Side-chain changes in a nanobody designed against a DUF2285 protein

The target is a DUF2285 domain-containing protein from an unclassified Mesorhizobium: MVSPLPDPEVADEAPSEPYLTPYDNKRVAMYMWLLDAAYDDEDWRVVARTVLHIDPEKEPKRAHRAWETHLARARWILKEGYKFLFPSPTTH

The starting nanobody, numbered sequentially along its chain, is: QLQLVESGGGLVQAGGSMRLSCAASRNIPDDLVGWHRQAPGKQRELVAKILRRTPDYADSVKGRFTISRDNTKNTVYLQMNSLKVEDTAVYYCAAVDFSIEKGYWGQGTQVTVSS

The two are predicted to dock like this:
């Protein structure tokens, strides 16, 4: 069986650059799910397991840090990062 | 490609209400969609945006404006209540398609709030 694409690996910490990175561009769906989960006030342990695929019982510190930083990144994309995608034809 | 067409603008008295609509040329369920405005002599500024279910508002409009959408009609709405003279501007619909990393603007609709 051949997967068409593997799910992108989730880093222990999300990027913190003040611009969109290739890591971000490959994980937009994940960021949207994190925002949806936050909207629903879901337990971070559930989100880490279901969205980030990190077992919060086996690796609680890694799961919590990954959830925390990726949610913060998703919020930054919603607040600021999206601006890099509006028409600025000299921006790469 | 995505085309955005705004409607619903016009003249309204301060304290009044108005609803703007933005019709998209395709389904936009996962696009970041929203509204910006530009008053004469000022830079275009965010008013409201929504990504799936998560809205975000400029501080100056919180509690007065509500963004919503109807995915069955490919339409984004801005309900504007308690309008003030400083809300006078051209309002632009905007969308970001993250899958192709591209943003789009509509043509704009004038909103004029008279005292």
């Amino acid at each position: 069986m051949v997967s068409p694409l593997p799910d992108p690996e989730v880093a222990d910490e999300a990027p913190s650059e003040p611009y969109l990175t290739p890591y971000d561009n490959k994980r937009v769906a994940m960021y949207m799910w994190l925002l949806d989960a936050a909207y629903d006030d879901e337990d971070w342990r559930v989100v880490a397991r279901t969205v980030l695929h990190i077992d919060p019982e086996k690796e609680p510190k890694r799961a919590h840090r990954a959830w925390e930083t990726h949610l913060a990144r998703a919020r930054w994309i919603l607040k600021e990062g999206y601006k890099f995608l509006f028409p600025s034809p000299t921006t790469h | 490609q995505l085309q955005l067409v705004e409607s619903g603008g016009g003249l309204v008295q301060a304290g009044g209400s108005m609803r703007l609509s933005c019709a998209a040329s395709r389904n936009i369920p996962d696009d970041l969609v929203g509204w910006h405005r530009q008053a004469p002599g000022k830079q275009r500024e965010l008013v409201a945006k929504i990504l799936r279910r998560t809205p975000d508002y400029a501080d100056s409009v919180k509690g007065r404006f509500t963004i919503s959408r109807d995915n069955t009609k490919n339409t984004v709405y801005l309900q504007m209540n308690s309008l003030k003279v400083e809300d006078t501007a051209v309002y632009y619909c905007a969308a970001v398609d993250f899958s192709i990393e591209k943003g789009y603007w509509g043509q704009g609709t004038q909103v004029t709030v008279s005292s």

All structures and effects on binding described here are computed predictions, not measurements.

Variant A95F/G103F behaves in prediction as a severely compromised binder. In the starting design, the first template, these CDR3 positions lie against the target: A95 grazes its F86, and G103 forms a backbone-to-backbone hydrogen bond with its L85. Two phenylalanines may crowd this region, but the variant cannot be placed reliably.

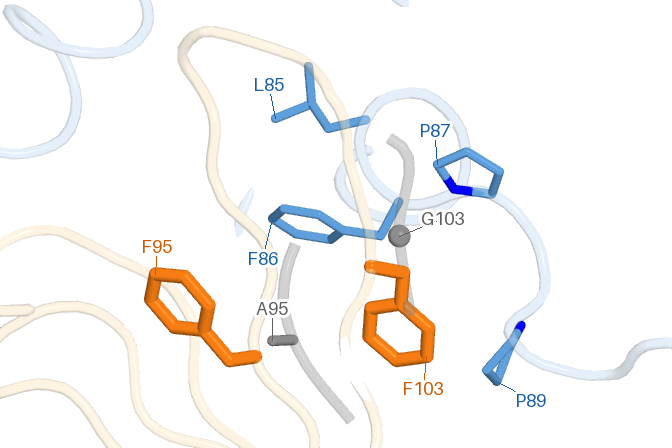
A95F/G103F near target L85, F86 and P87, with old side chains gray, new ones orange and target residues blue. These views use one predicted model apiece and draw its polar contacts as dashes; the description keeps to bonds found in a majority of the models.

The predicted effect of R52Y/R53P is to weaken binding greatly. In the template's CDR2, R52 rests on target M32 and forms a salt bridge with D36, while R53 does likewise with target Y39 and D40. No dependable pose emerges. Removing both positive charges from this acidic patch is a likely cause, though proline may also distort the loop.

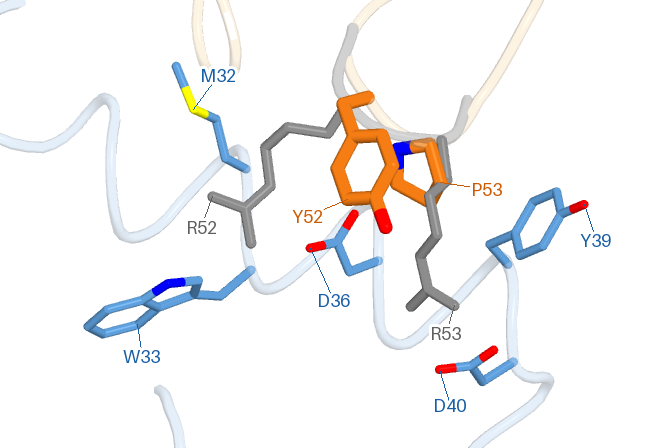
R52Y/R53P laid onto the template's pose, beside target M32, D36, Y39 and D40.

Versus the template, L51R/P55K is probably the stronger binder. In CDR2, R51 keeps the leucine's contact with target M32, reaches L78 and adds a salt bridge to D36, although binder D30 and K49 lose contacts. Position 55 makes no lasting contact as either residue. The added charge plausibly suits the acidic patch, but neither change is tested alone. This variant becomes the template.

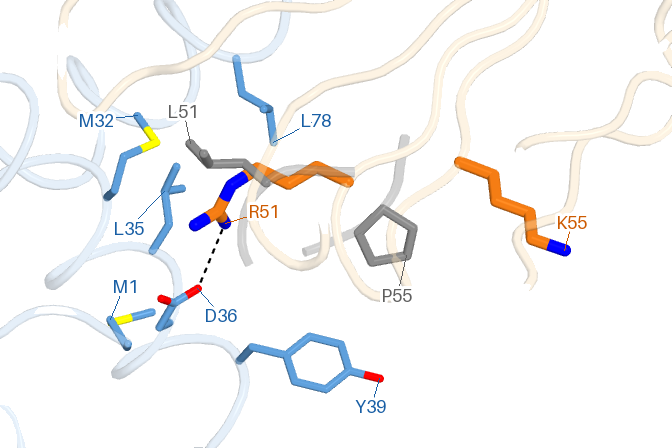
L51R/P55K with target M32, D36 and L78.

Modelling R51L/K102R/G103A suggests poorer binding. Binder L51 retains target L78 but gives up M32 and the D36 salt bridge. In CDR3, R102 finds no steady partner, and A103 leans on target F86 in place of glycine's hydrogen bond to L85. Either lost polar interaction could contribute.

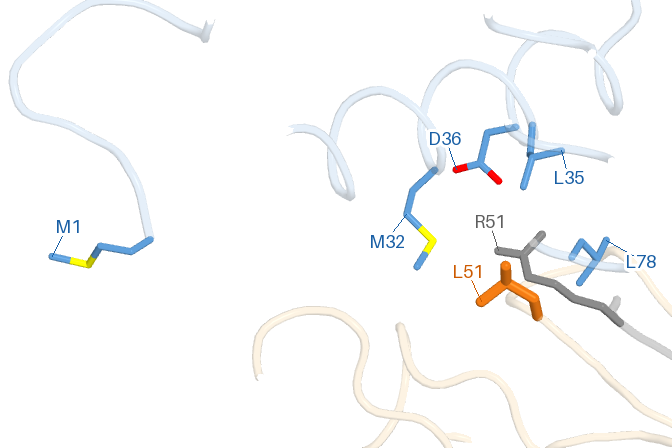
R51L with target M32, D36 and L78.

Variant S99F/E101Q is predicted to behave as an improved binder. Where S99 in CDR3 has no stable contact, F99 covers V28 and A29 on a target helix. Binder Q101 leaves target V28 but stays against N25 and hydrogen-bonds to its backbone. Burying a nonpolar patch under an aromatic ring is a reasonable explanation, though the glutamine may share the credit. Both changes enter the template.

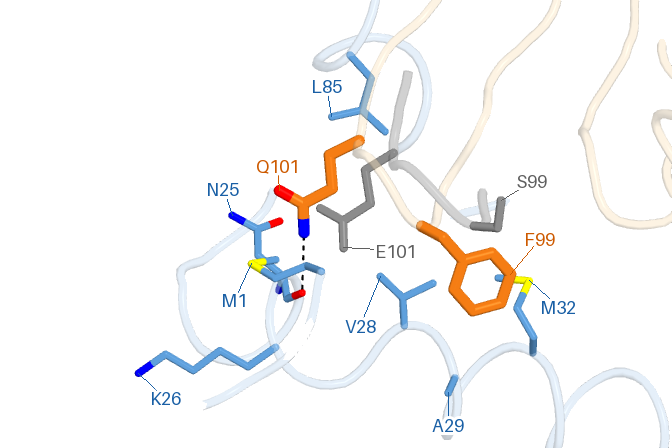
S99F/E101Q with target N25, V28 and A29.

R51L/Q101M is expected to leave binding about as it is. Binder L51 again loses the bridge to target D36, while M101 trades the hydrogen bond to target N25 for added contact with L85. Binder D30 and R52 settle against target M32, perhaps compensating. The salt bridge from position 51 thus appears dispensable. The template is unchanged.

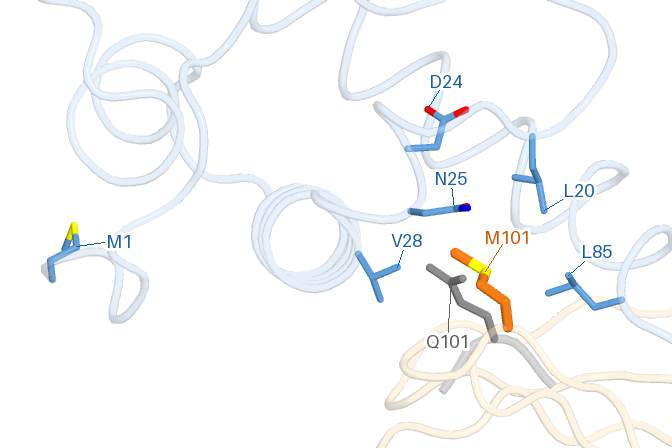
Q101M with target N25, V28 and L85.

Against the template, L32V/G103I is probably a much weaker binder. The template's L32, in CDR1, lies against target Y82, and its G103 bonds to the backbone of target L85. Valine shortens the first side chain and isoleucine adds a branch beside the bonded backbone, but without a trustworthy pose both explanations remain conjecture.

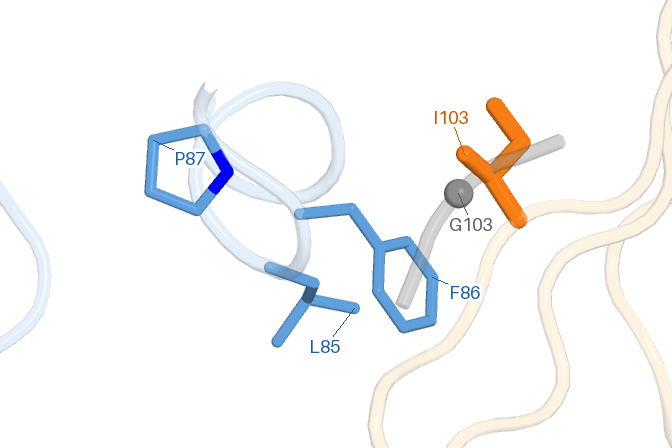
G103I with target L85, F86 and P87.

The prediction for F98L/K102R/Y104I points to poorer binding. In CDR3, F98 fills a hydrophobic site formed by target V28, M32, I77, L78, Y82 and L85. Leucine reaches only M32, and neighbouring binder F99 comes away from target V28 and A29. Since positions 102 and 104 only brush the target before and after, the missing ring is the likeliest cause.

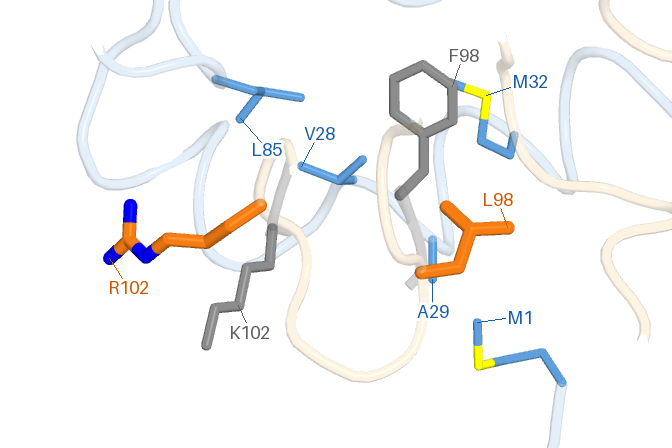
F98L/K102R near target V28, M32 and L85, with the old binder laid onto the new pose.

Variant K49L/D56Y is modelled as a badly compromised binder. In CDR2, L49 touches target Y82 as the lysine does, while Y56 lies on target L78 and K79 but cannot reproduce the aspartate's salt bridge to K79. The new packing apparently fails to replace what these charged residues provide.

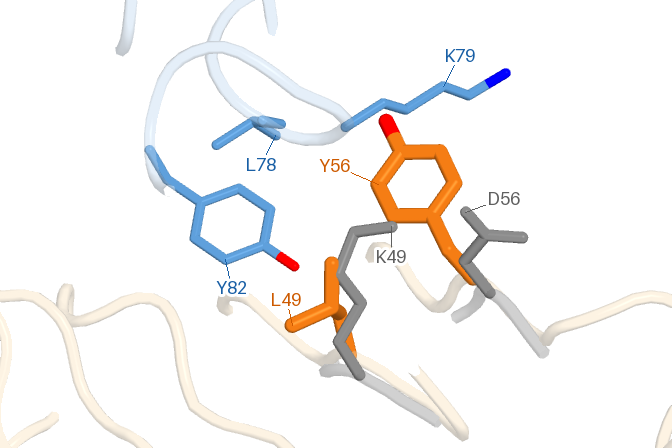
K49L/D56Y with target L78, K79 and Y82.

What R53T/G103T does to predicted binding is weaken it sharply. Binder T53 still meets target Y39 but has no charge to pair with D40. Binder T103 keeps a hydrogen bond to the backbone of target L85, yet V96 and F98 lose target Y82 and L78, respectively. Both the lost charge and a disturbed CDR3 may matter.

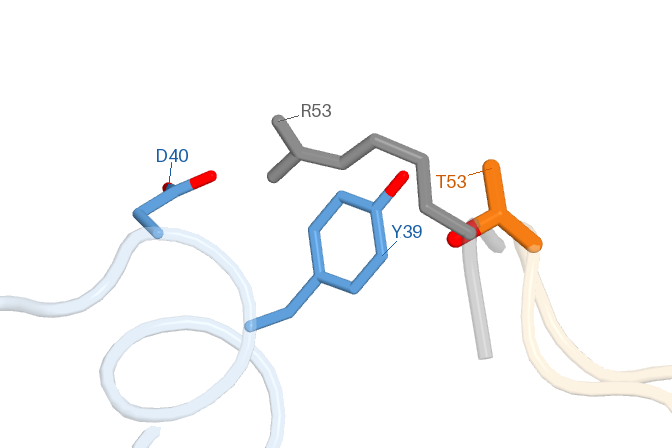
R53T with target Y39 and D40.

Versus the template, Q101L/G103Q is probably an equally good binder. Binder L101 moves from target N25 to V28, and Q103 exchanges the bond to target L85 for contact with F86. Elsewhere, binder R53 loses its bridge to target D40, while K49 gains a hydrogen bond to the backbone of target K79. Gains may offset losses, and glycine at 103 is evidently not obligatory. The template stays.

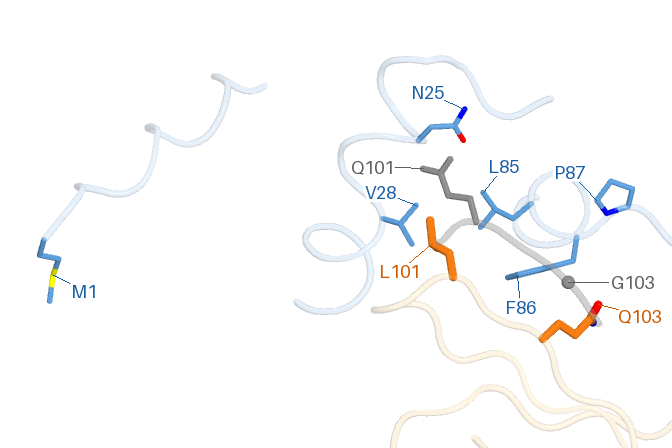
Q101L/G103Q with target N25, V28, L85 and F86.

Modelling A94P/F98L/G103E suggests far poorer binding. The changes affect A94's contact with target F86, the ring in the hydrophobic site and the backbone bond to target L85 all at once. Proline may also strain the base of CDR3, but no reliable pose is available to separate these effects.

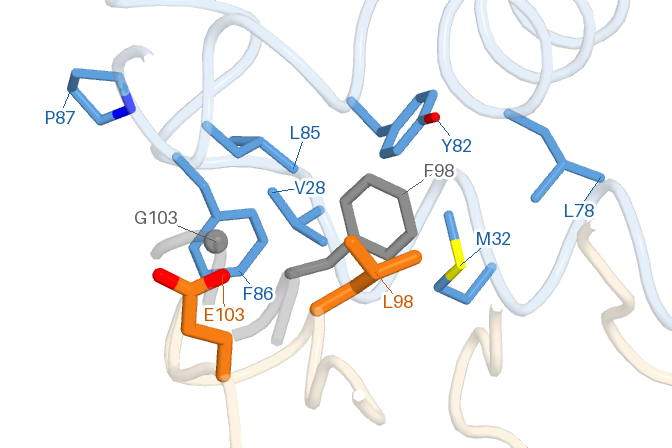
F98L/G103E with target M32, Y82, L85 and F86.

Variant V96Y/G103E behaves in prediction as a compromised binder. In CDR3, V96 fits against target Y82, L85 and F86. The larger tyrosine loses L85, and binder E103 rests on target F86 without glycine's backbone bond. The pose shifts and binder R53 parts from target D40, suggesting that added bulk in CDR3 can unsettle CDR2.

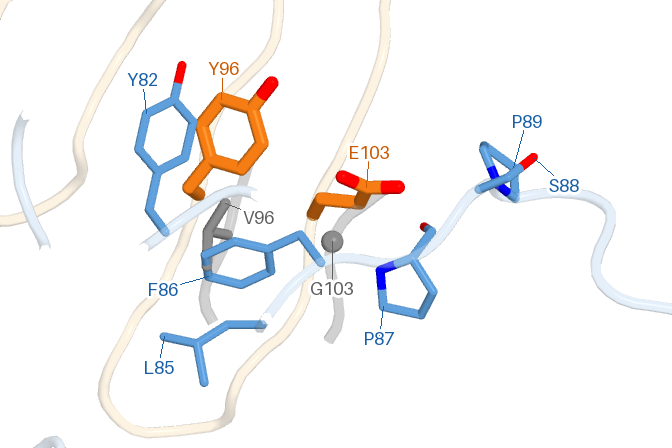
V96Y/G103E with target Y82, L85 and F86.

The computed effect of K49R/R52I is to weaken binding greatly. Binder R49 leaves target Y82 for a hydrogen bond to the backbone of L78, and I52 merely skims target D36, with which R52 forms a salt bridge. As with R52Y/R53P, the result fits a need for positive charge at 52, although the change at 49 may contribute.

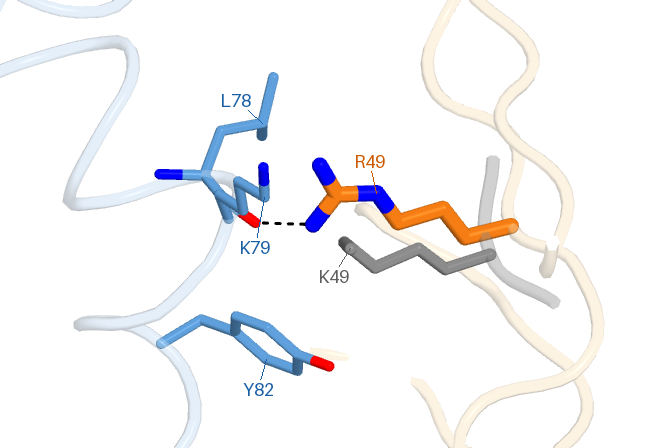
K49R with target L78, K79 and Y82.

Compared with the template, R53S/Q101P/G103A is probably much the weaker binder. Binder S53 hydrogen-bonds to target Y39 but forfeits the D40 salt bridge, P101 loses target N25, and A103 touches target F86 instead of bonding to L85. Polar interactions disappear from both loops, and their costs may accumulate.

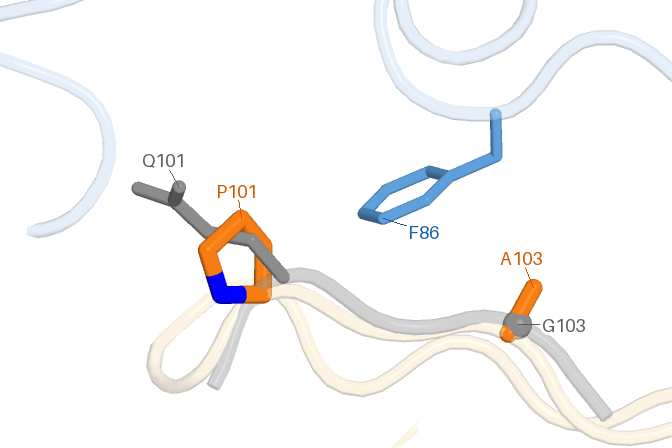
Q101P/G103A near target F86, with the old binder laid onto the new pose.

The prediction for V96Y/G103T indicates far poorer binding. Here Y96 keeps target L85 and F86 but loses Y82, while T103 hydrogen-bonds to the backbone of target L85. Binder L32 moves from target Y82 to F86, and F98 withdraws from target I77 and L78. A preserved hydrogen bond seems insufficient when the surrounding hydrophobic fit is rearranged.

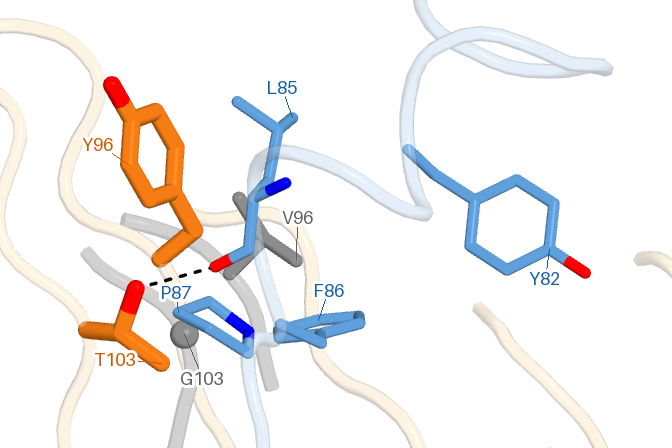
V96Y/G103T with target Y82, L85 and F86.

Variant P29A/R51L/T54I is predicted to behave as an improved binder. Whereas T54 in CDR2 only grazes target Y39, I54 nestles against target L35 and L78, nonpolar helix residues that suit its hydrocarbon side chain. Binder L51 surrenders the salt bridge to target D36, but R53 now forms one. Position 29 in CDR1 has no persistent contact either way. The isoleucine is a plausible source of the gain, though it is not isolated. All three changes enter the template.

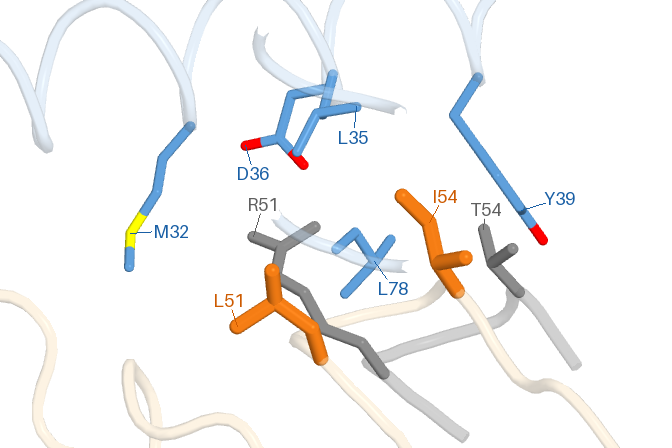
R51L/T54I with target L35, D36, Y39 and L78.

K55P/F99S/Q101M is expected to weaken binding. Binder S99 loses the phenylalanine's contacts with target V28, A29 and M32, while M101 spreads from target N25 onto L20, V28 and L85, and position 55 still has no steady partner. Because methionine at 101 is tolerated in R51L/Q101M, the loss of F99 is the most likely cause. The template is retained.

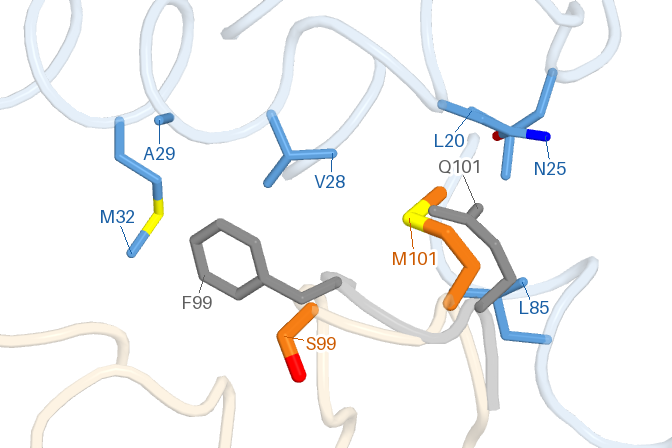
F99S/Q101M with target L20, N25, V28, A29 and M32.

The best design overall is therefore the one produced by P29A/R51L/T54I. It differs from the start by P29A/T54I/P55K/S99F/E101Q and is predicted to bind far better, with a confidently modelled interface. Its sequence is: QLQLVESGGGLVQAGGSMRLSCAASRNIADDLVGWHRQAPGKQRELVAKILRRIKDYADSVKGRFTISRDNTKNTVYLQMNSLKVEDTAVYYCAAVDFFIQKGYWGQGTQVTVSS

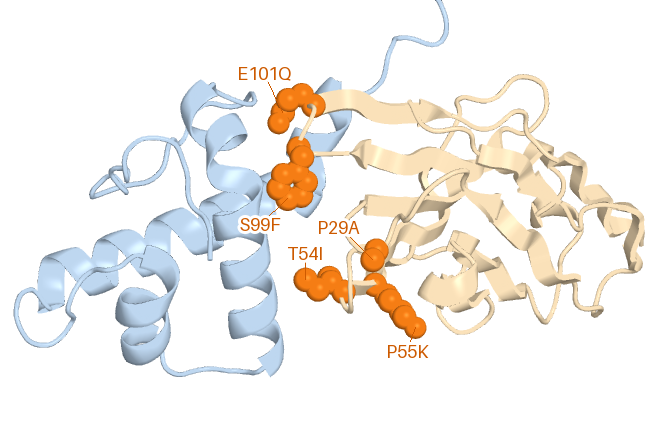
The final complex, with the target pale blue, the binder pale orange and side chains that differ from the start as orange spheres.

The predictions favor a binder that covers this target's hydrophobic surface while pairing with its acidic patch. In CDR3, that means aromatic rings at 98, against target V28, I77, Y82 and L85, and at 99, against target V28, A29 and M32. Compact A94 and V96 join framework W105 around target F86. In CDR2, arginines at 52 and 53 face target D36 and D40, and nonpolar L51 and I54 cover target L78, with I54 also reaching L35. Binder L32 and K49 complete the packing on target L78 and Y82.

Binder position 51 accepts leucine or arginine, and 101 accommodates glutamine, methionine or leucine. Glycine is the safest choice at 103, where it bonds to the backbone of target L85, although glutamine is tolerated in one combination. With the caution that every variant combines changes, the predictions argue against removing the arginine at 52 or 53, shrinking either phenylalanine, placing tyrosine at 96, or replacing K49 and D56 together with uncharged residues.